The binder covered a mostly helical surface of a bacteriophage protein from Hyphomicrobiales. Small glycine and alanine residues lay among larger polar and aromatic side chains there, and methionines offered nonpolar surface toward both ends of the site.

The target sequence was: MSLDADEISKQISQKAAHIAGNAWNEMRQAATVEFEGLARRIVMLVEGYRNDEITKNMAQGHLANMRYHVIATIAMLTMMTQGTVEKIVNGALTVVRDAINKAAGFALLA

The starting minibinder, 84 residues long, was: MLTEEIKKNFREVFREVSEDVDEKINNGDPELYKKAFGDDGKPDEEKMFKYIFAQVYSRVPDEYKEQFEFFAKNIEGIPPSDLQ

Here is the predicted structure of the unmutated complex.
């Protein structure tokens, strides 16, 4: 199984736009950049785990670290509340969760 | 109100903290795992979030600390006591 970071980023952005509704206009530029970076990081974490370079807990930690930096960055650039941004980001990630976890072989993205 | 200069500083510090946390995860840093992970060895969402903000706060220039506290409290819901 292999993951395509560009496709993952597109799917996350499309779902985020749906969840955000009118708020997407405000967050789109920041979120698009951040989701591209997040998608690439996810692919690297899956590959790192599959290659025995990192443990499950390390991969989950790295993903959590990046996810919170993405949320904080978007909130700061848009002045949207953390709760609103977190709901949109985490909701959007559900669209790729099954594919990511299947490729990793464990619940990397819970 | 956050100016563009202050936002740029905060973004740079967040990036530095992100890299430092990744290194500490890889190196098994005891303080990181105690403060940001649960007893089961998995990241704890609330602890990790607070840990990151406290690390950023410690690195923000003194002249911007009041603005960071405002951002953390009113946008992110993190009271100043959790930034220490």
């Amino acid at each position: 199984m292999s993951l395509d970071a560009d496709e993952i980023s597109k799917q996350i952005s499309q779902k985020a736009a749906h969840i955000a509704g009118n708020a997407w206009n405000e967050m789109r530029q920041a979120a698009t950049v951040e989701f591209e970076g997040l998608a690439r990081r996810i692919v690297m974490l899956v590959e790192g785990y599959r290659n025995d370079e990192i443990t499950k807990n390390m991969a989950q930690g790295h993903l959590a670290n990046m996810r919170y930096h993405v949320i904080a960055t978007i909130a700061m650039l848009t002045m949207m509340t953390q709760g609103t941004v977190e709901k949109i980001v985490n909701g959007a990630l559900t669209v790729v969760r099954d594919a990511i976890n299947k490729a990793a072989g464990f619940a990397l993205l819970a | 109100m956050l100016t563009e200069e202050i936002k740029k500083n905060f973004r740079e510090v967040f990036r530095e903290v992100s890299e430092d946390v990744d290194e500490k995860i890889n190196n098994g840093d005891p303080e990181l795992y105690k403060k940001a992970f649960g007893d089961d060895g998995k990241p704890d969402e609330e602890k990790m979030f607070k840990y990151i903000f406290a690390q950023v706060y410690s690195r923000v220039p003194d002249e911007y600390k009041e603005q960071f506290e405002f951002f953390a409290k009113n946008i992110e819901g993190i009271p100043p006591s959790d930034l220490q």

The binder's first helix reached from target Met58 and His62 to target Met76 and Leu77. A binder loop lay beside target Asn57 and Gly61, while the third and fourth helices covered the region around target Tyr68, Ala72 and Gln82. Every structure here was modelled, and every verdict on binding is a prediction drawn from those models, not a measurement. Each design was made from the best one so far, called the baseline.

The first design carried p.Lys42Leu, and its predicted affinity was about the same as that of the starting binder. Lysine and leucine alike only grazed target Asn57 and Gln60 from this loop position. Some nearby contacts shifted, but the side chain itself seemed too peripheral for its charge to matter. The mutation was not kept.

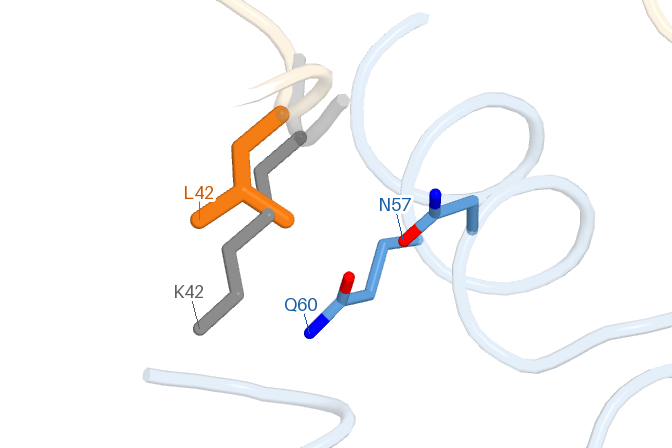
The p.Lys42Leu site, with the old side chain in gray, the new one in orange, and target Asn57 and Gln60 in blue. Dashes in these pictures mark polar contacts in a single prediction; the text goes by what most predictions agree on, which may be fewer bonds.

With p.Phe53Tyr, predicted affinity again held level, and the baseline stayed. The phenylalanine in the binder's third helix had rested against target Ala72, which the tyrosine only brushed. The added hydroxyl found no steady partner on the target.

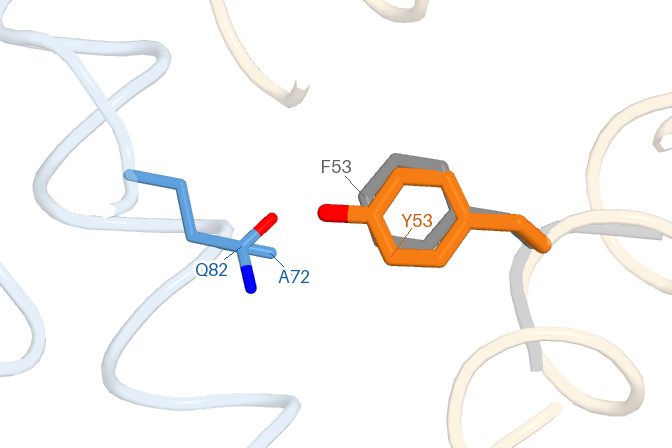
The p.Phe53Tyr site beside target Ala72 and Gln82.

The design p.Val17Arg + p.Ile25Val + p.Ile52Met was predicted to bind far worse and was discarded. In the baseline, binder Ile25 had fitted against target Met58, Gly61 and His62, binder Ile52 had lightly touched target Asn65 and Tyr68, and binder Val17 had made no steady contact. The mutant could not be placed reliably on the target, so its contacts were unknown, and no single mutation could be blamed.

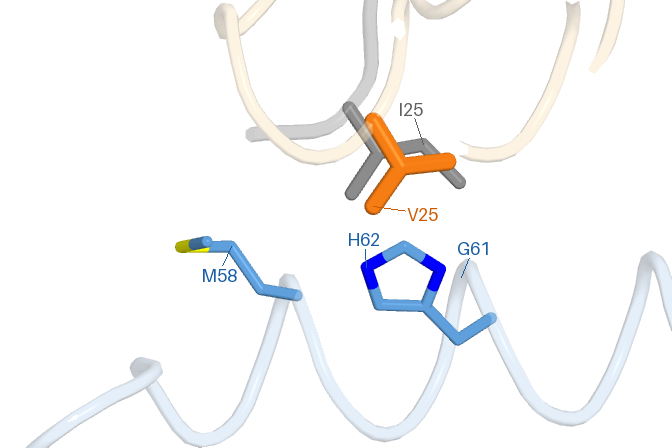
The p.Ile25Val site with target Met58, Gly61 and His62.

Introducing p.Phe49Trp made no appreciable difference to predicted affinity. The larger ring, in the third helix, preserved the phenylalanine's contacts with target Tyr68 and Gln82 and also reached target Ala72. More aromatic surface was apparently of little value here, and the baseline was retained.

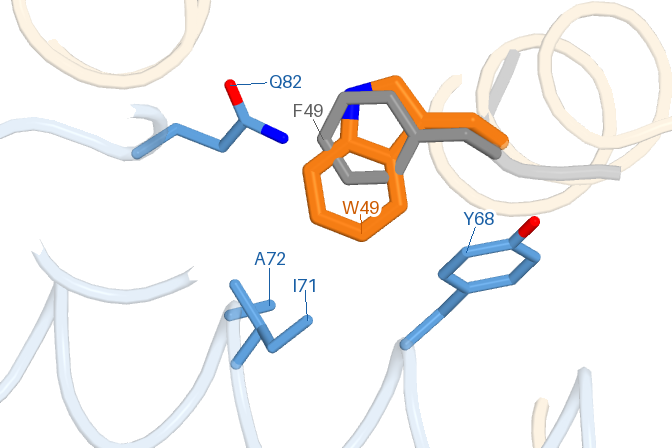
The p.Phe49Trp site among target Tyr68, Ile71, Ala72 and Gln82.

After p.Ile25Leu, predicted affinity fell. Leucine still met target Gly61 and His62 from the first helix but lost target Met58, and binder Phe37 lost its contact with target Gly61. Leucine and isoleucine have the same size and differ in where they branch, so the result suggested that this patch was sensitive to shape. Isoleucine stayed.

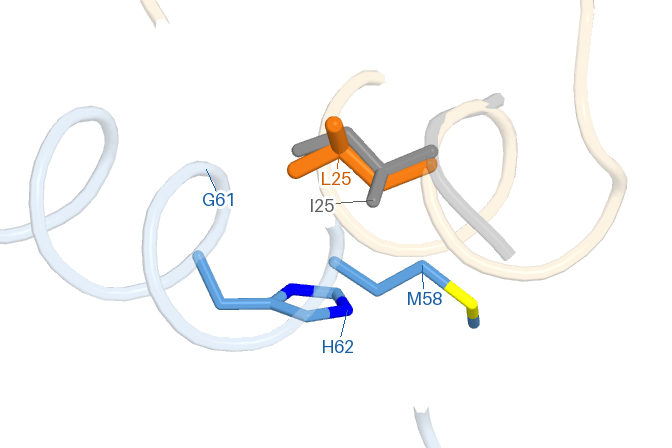
The p.Ile25Leu site against target Met58, Gly61 and His62.

The loop mutation p.Pro43Ile also lowered predicted affinity and was dropped. Proline had lain across target Gln60, Gly61 and Ala64, whereas isoleucine reached only Ala64. Binder Phe37 parted from target Gly61, and the backbone hydrogen bond from binder Gly41 to target Asn57 disappeared. Proline restricts the backbone, and it may have held the whole loop in a shape that suited this surface.

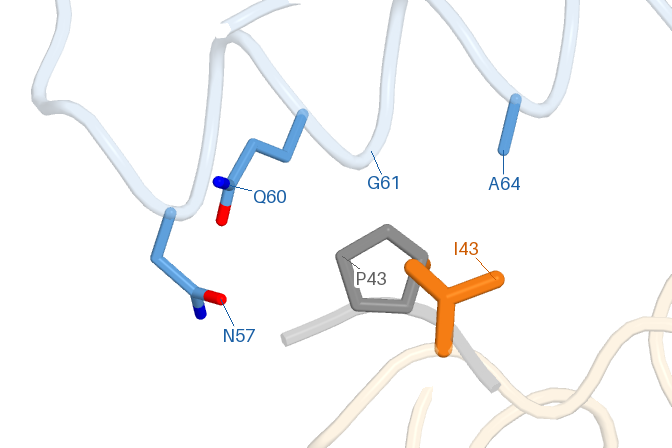
The p.Pro43Ile site with target Asn57, Gln60, Gly61 and Ala64.

The design carrying p.Phe49Arg was predicted to bind better and became the baseline. Like phenylalanine, arginine lay against target Tyr68 and Gln82, but the close approach of two negative charges, binder Glu45 and target Glu86, was gone. A long, positive side chain plausibly preserved the packing while improving the local charge balance, which neutral tryptophan could not have done.

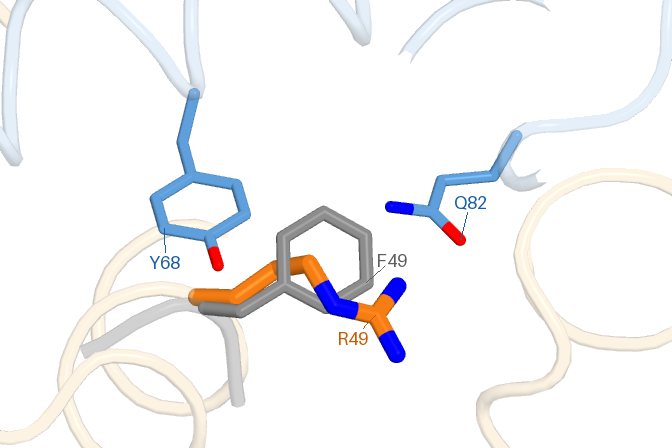
The p.Phe49Arg site beside target Tyr68 and Gln82.

On this new baseline, p.Ile25Gln made predicted affinity fall sharply. Glutamine stayed against target Gly61 and His62 and hydrogen-bonded to their backbone, yet both it and binder Asn26 lost contact with target Met58. Burying an amide means stripping water from it, and the new bonds probably did not repay that cost or replace the nonpolar fit. The mutation was rejected.

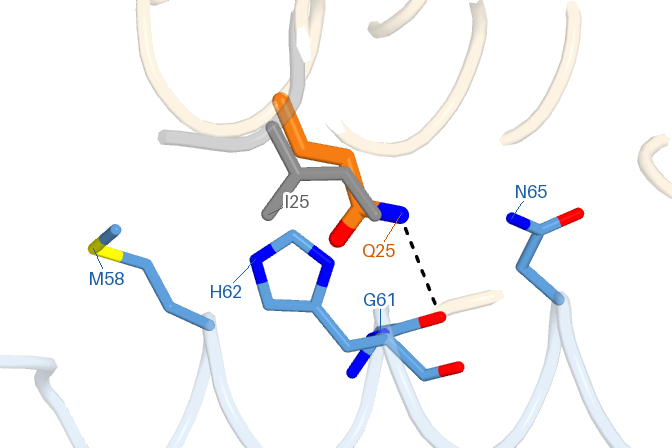
The p.Ile25Gln site with target Met58, Gly61, His62 and Asn65.

The mutation p.Phe14Leu left predicted affinity essentially unchanged and was not carried forward. From the first helix, phenylalanine had touched target His69, Ala72 and Met76 and made a backbone hydrogen bond to His69. Leucine retained only Ala72. The ring's wider reach therefore seemed to contribute less than its contacts implied.

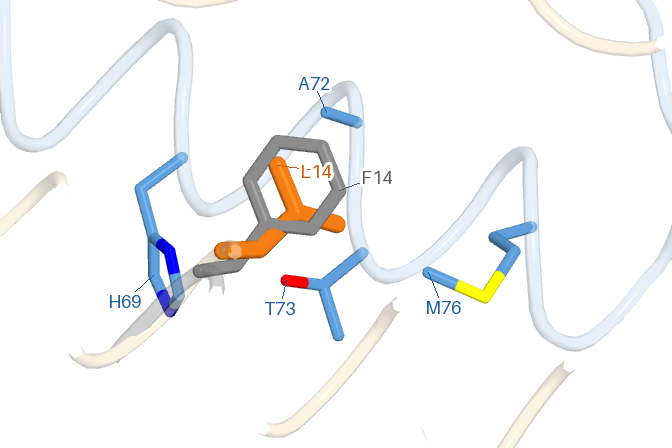
The p.Phe14Leu site facing target His69, Ala72, Thr73 and Met76.

For p.Phe37Thr, predicted affinity was lower, so the baseline stood. The phenylalanine had extended from the binder's loop to cover target Gly61, while threonine made no lasting contact. The backbone hydrogen bond from binder Gly41 to target Asn57 was lost too. Glycine leaves a helix backbone exposed, and threonine was probably too short to cover it as the ring had.

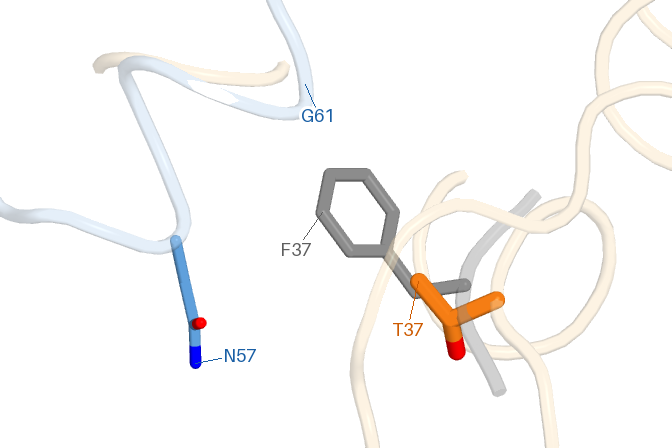
The p.Phe37Thr site near target Asn57 and Gly61.

The combination p.Arg11Tyr + p.Ile25Val + p.Asn26Leu, all in the first helix, was predicted to bind far worse and was set aside. Binder position 11 exchanged target Leu77 for Thr73, and the shorter valine no longer reached target Gly61. Binder Asn26 had leaned on target Met58 and hydrogen-bonded to target His62, but leucine, whose side chain cannot form that bond, only skimmed the area. Any of these changes could have contributed.

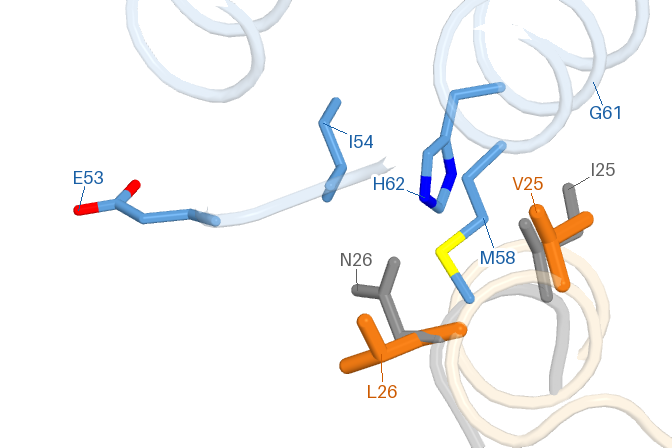
The p.Ile25Val + p.Asn26Leu sites with target Glu53, Ile54, Met58, Gly61 and His62.

With p.Phe10Asp + p.Phe53Val + p.Phe71Ala, predicted affinity fell steeply. Binder Phe10 and Phe71 had both pressed against target Met76, and neither replacement held a steady contact. Binder position 53 lost target Ala72, and the binder as a whole shifted on the target. Removing these rings may have weakened both the nonpolar interface and the binder's own core, although the individual effects could not be separated. None of the mutations was kept.

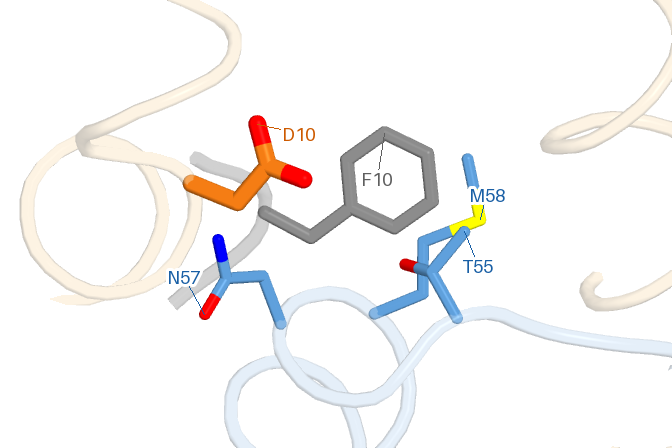
The p.Phe10Asp site, with the old binder superimposed on the new pose, shown with target Thr55, Asn57 and Met58.

The design p.Leu2Phe was predicted to bind about as well as the baseline, which it did not replace. Near the binder's amino terminus, either side chain lay against target Met79. Binder Arg11 traded its contact with target Leu77 for a salt bridge to target Glu34, but the changes brought no evident net benefit.

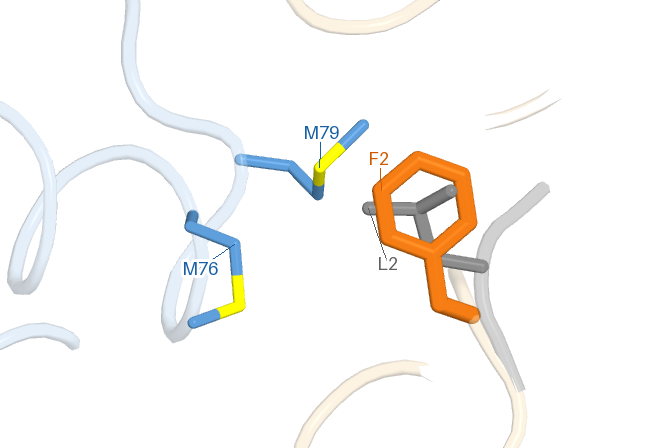
The p.Leu2Phe site beside target Met76 and Met79.

Under p.Glu45Tyr, predicted affinity hardly moved. The glutamate in the third helix had formed a salt bridge with target Arg67 and a hydrogen bond with target Tyr68, whereas tyrosine simply rested against Tyr68. Binder Ile52 and Phe53 also came into contact with that target ring, so added packing may have offset the lost polar bonds. Glutamate remained in the baseline.

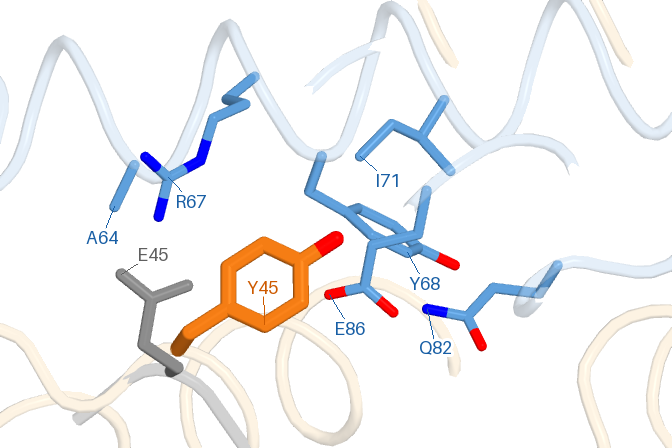
The p.Glu45Tyr site among target residues including Arg67, Tyr68 and Glu86.

With p.Met1Asn + p.Leu2Phe + p.Phe53Met, predicted affinity rose, and all three mutations entered the baseline. Binder Asn1 grazed target Met79, where methionine had made no steady contact, and binder Phe2 kept the leucine's contact with that residue. Binder position 53 moved from target Ala72 to Tyr68, while binder Lys7 and Phe70 gained contacts with target Leu77 and Met79, respectively. Because p.Leu2Phe alone had been neutral, the gain probably required at least one of the other mutations, but neither was tested separately.

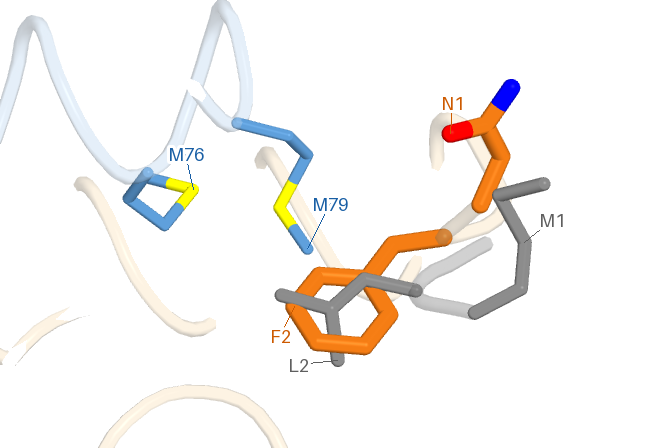
The p.Met1Asn + p.Leu2Phe sites near target Met76 and Met79.

Adding p.Glu76Met gave a higher predicted affinity, and this design became the baseline. The glutamate in the binder's fourth helix had touched target Tyr68 and Gln82 and hydrogen-bonded to the tyrosine. Methionine gave up that bond but kept both neighbours and extended to target Ala72. Binder Arg49 also formed a salt bridge with target Glu86. A flexible nonpolar chain probably suited this patch, and removing a negative charge may have freed the arginine to pair with the target.

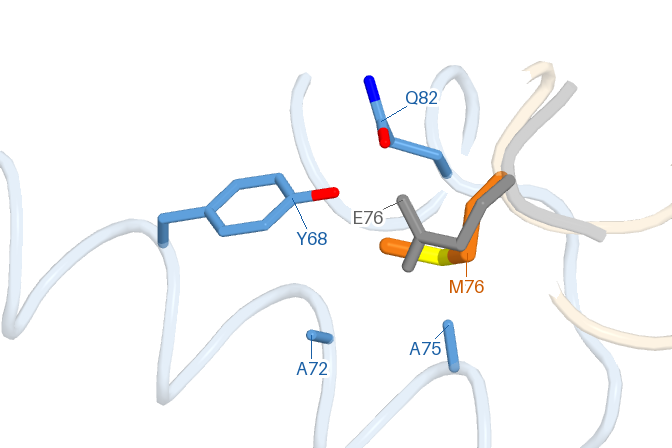
The binder's p.Glu76Met site with target Tyr68, Ala72, Ala75 and Gln82.

The mutation p.Ile25Pro produced a much lower predicted affinity and was rejected. Proline held none of the isoleucine's contacts with target Met58, Gly61 and His62, and neighbouring binder Asn26 lost both its contact with target Met58 and its hydrogen bond to target His62. Lacking a backbone amide hydrogen, proline probably also distorted this end of the first helix.

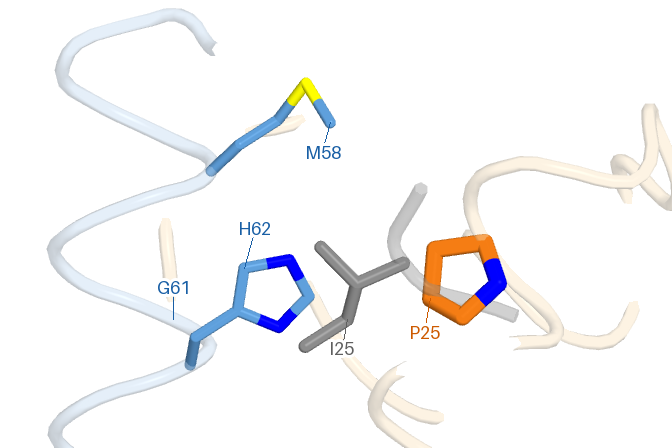
The p.Ile25Pro site with target Met58, Gly61 and His62.

For p.Phe71Met, predicted affinity was comparable to that of the baseline, which was retained. The ring in the fourth helix had contacted target Ala75 and Met76, and methionine kept only the latter. The binder's own Met76 picked up both of those target residues while leaving target Tyr68. The nonpolar side chains here seemed able to rearrange and compensate for one another.

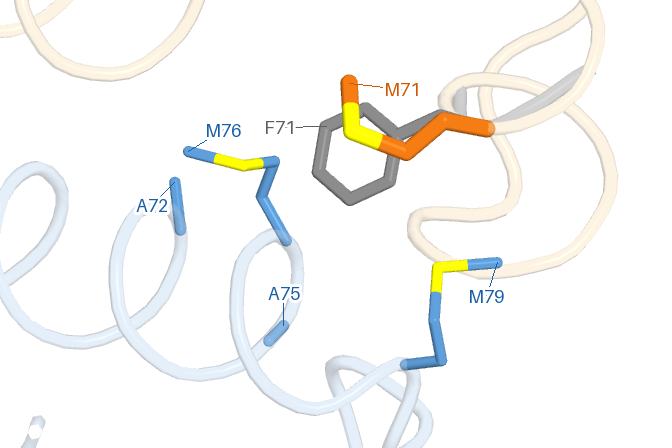
The p.Phe71Met site facing target Ala72, Ala75, Met76 and Met79.

The design p.Ile25Leu + p.Ile52Leu + p.Met76Ala was predicted to bind worse and was not adopted. Binder Leu25 again missed target Met58, and binder Leu52 kept target Tyr68 but lost Asn65. Alanine at binder position 76 made only slight contact with target Gln82 and no longer reached target Tyr68 or Ala72. Since p.Ile25Leu had been unfavorable alone, the cost of the other two mutations remained uncertain.

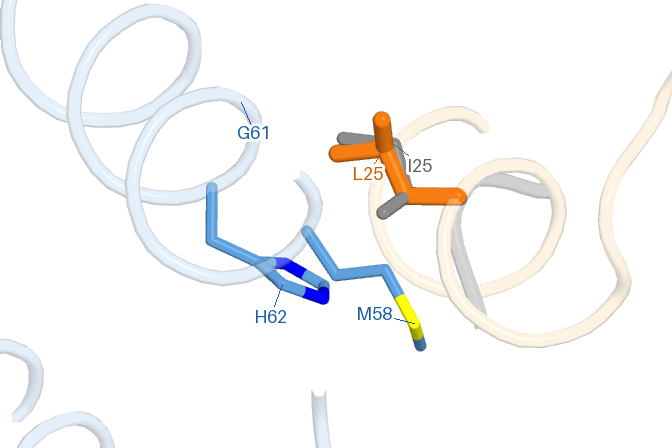
The p.Ile25Leu site in the combined design, with target Met58, Gly61 and His62.

The best design overall thus carried p.Met1Asn + p.Leu2Phe + p.Phe49Arg + p.Phe53Met + p.Glu76Met, and it was predicted to bind far better than the starting binder.

Its sequence was: NFTEEIKKNFREVFREVSEDVDEKINNGDPELYKKAFGDDGKPDEEKMRKYIMAQVYSRVPDEYKEQFEFFAKNIMGIPPSDLQ

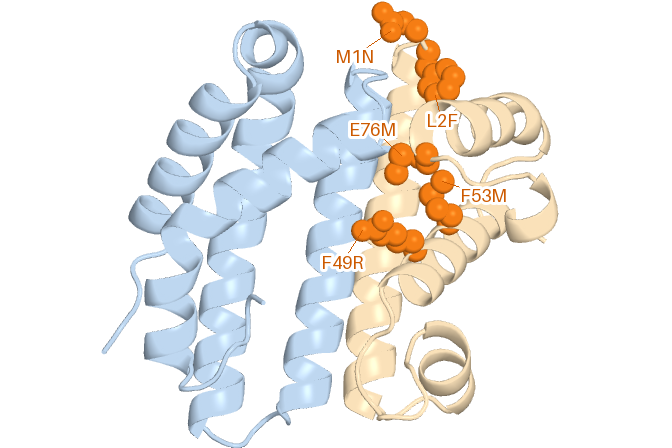
The whole final complex, with the target in pale blue, the binder in pale orange, and the side chains that differ from the start as orange spheres.

Taken together, the predictions favored a binder that fitted closely around target Met58, Gly61 and His62. Isoleucine at binder position 25 was preferred to leucine, glutamine and proline, and both combinations containing valine there fared far worse. The binder's loop did best with the aromatic ring of Phe37 and the constrained backbone of Pro43. Alongside them, binder Asp22 and Asn26 supplied hydrogen bonds to target His62, and Asp22 paired with target Arg41, although neither binder residue was tested alone.

Around target Tyr68, Ala72, Gln82 and Glu86, the predictions favored a long positive side chain, arginine, at binder position 49 and a flexible nonpolar one, methionine, at binder position 76. Methionine at binder position 53 was favored as part of a combination with Asn1 and Phe2. Target Met76 and Met79 were covered by sizeable nonpolar side chains, including those at binder positions 2, 10 and 71, and the nonpolar exchanges tried singly at binder positions 2, 14 and 71 were tolerated. The changes to avoid, by these predictions, were reshaping binder position 25 or making it polar, shortening Phe37, loosening the loop at Pro43, and replacing several of the binder's interface rings at once with small or charged residues.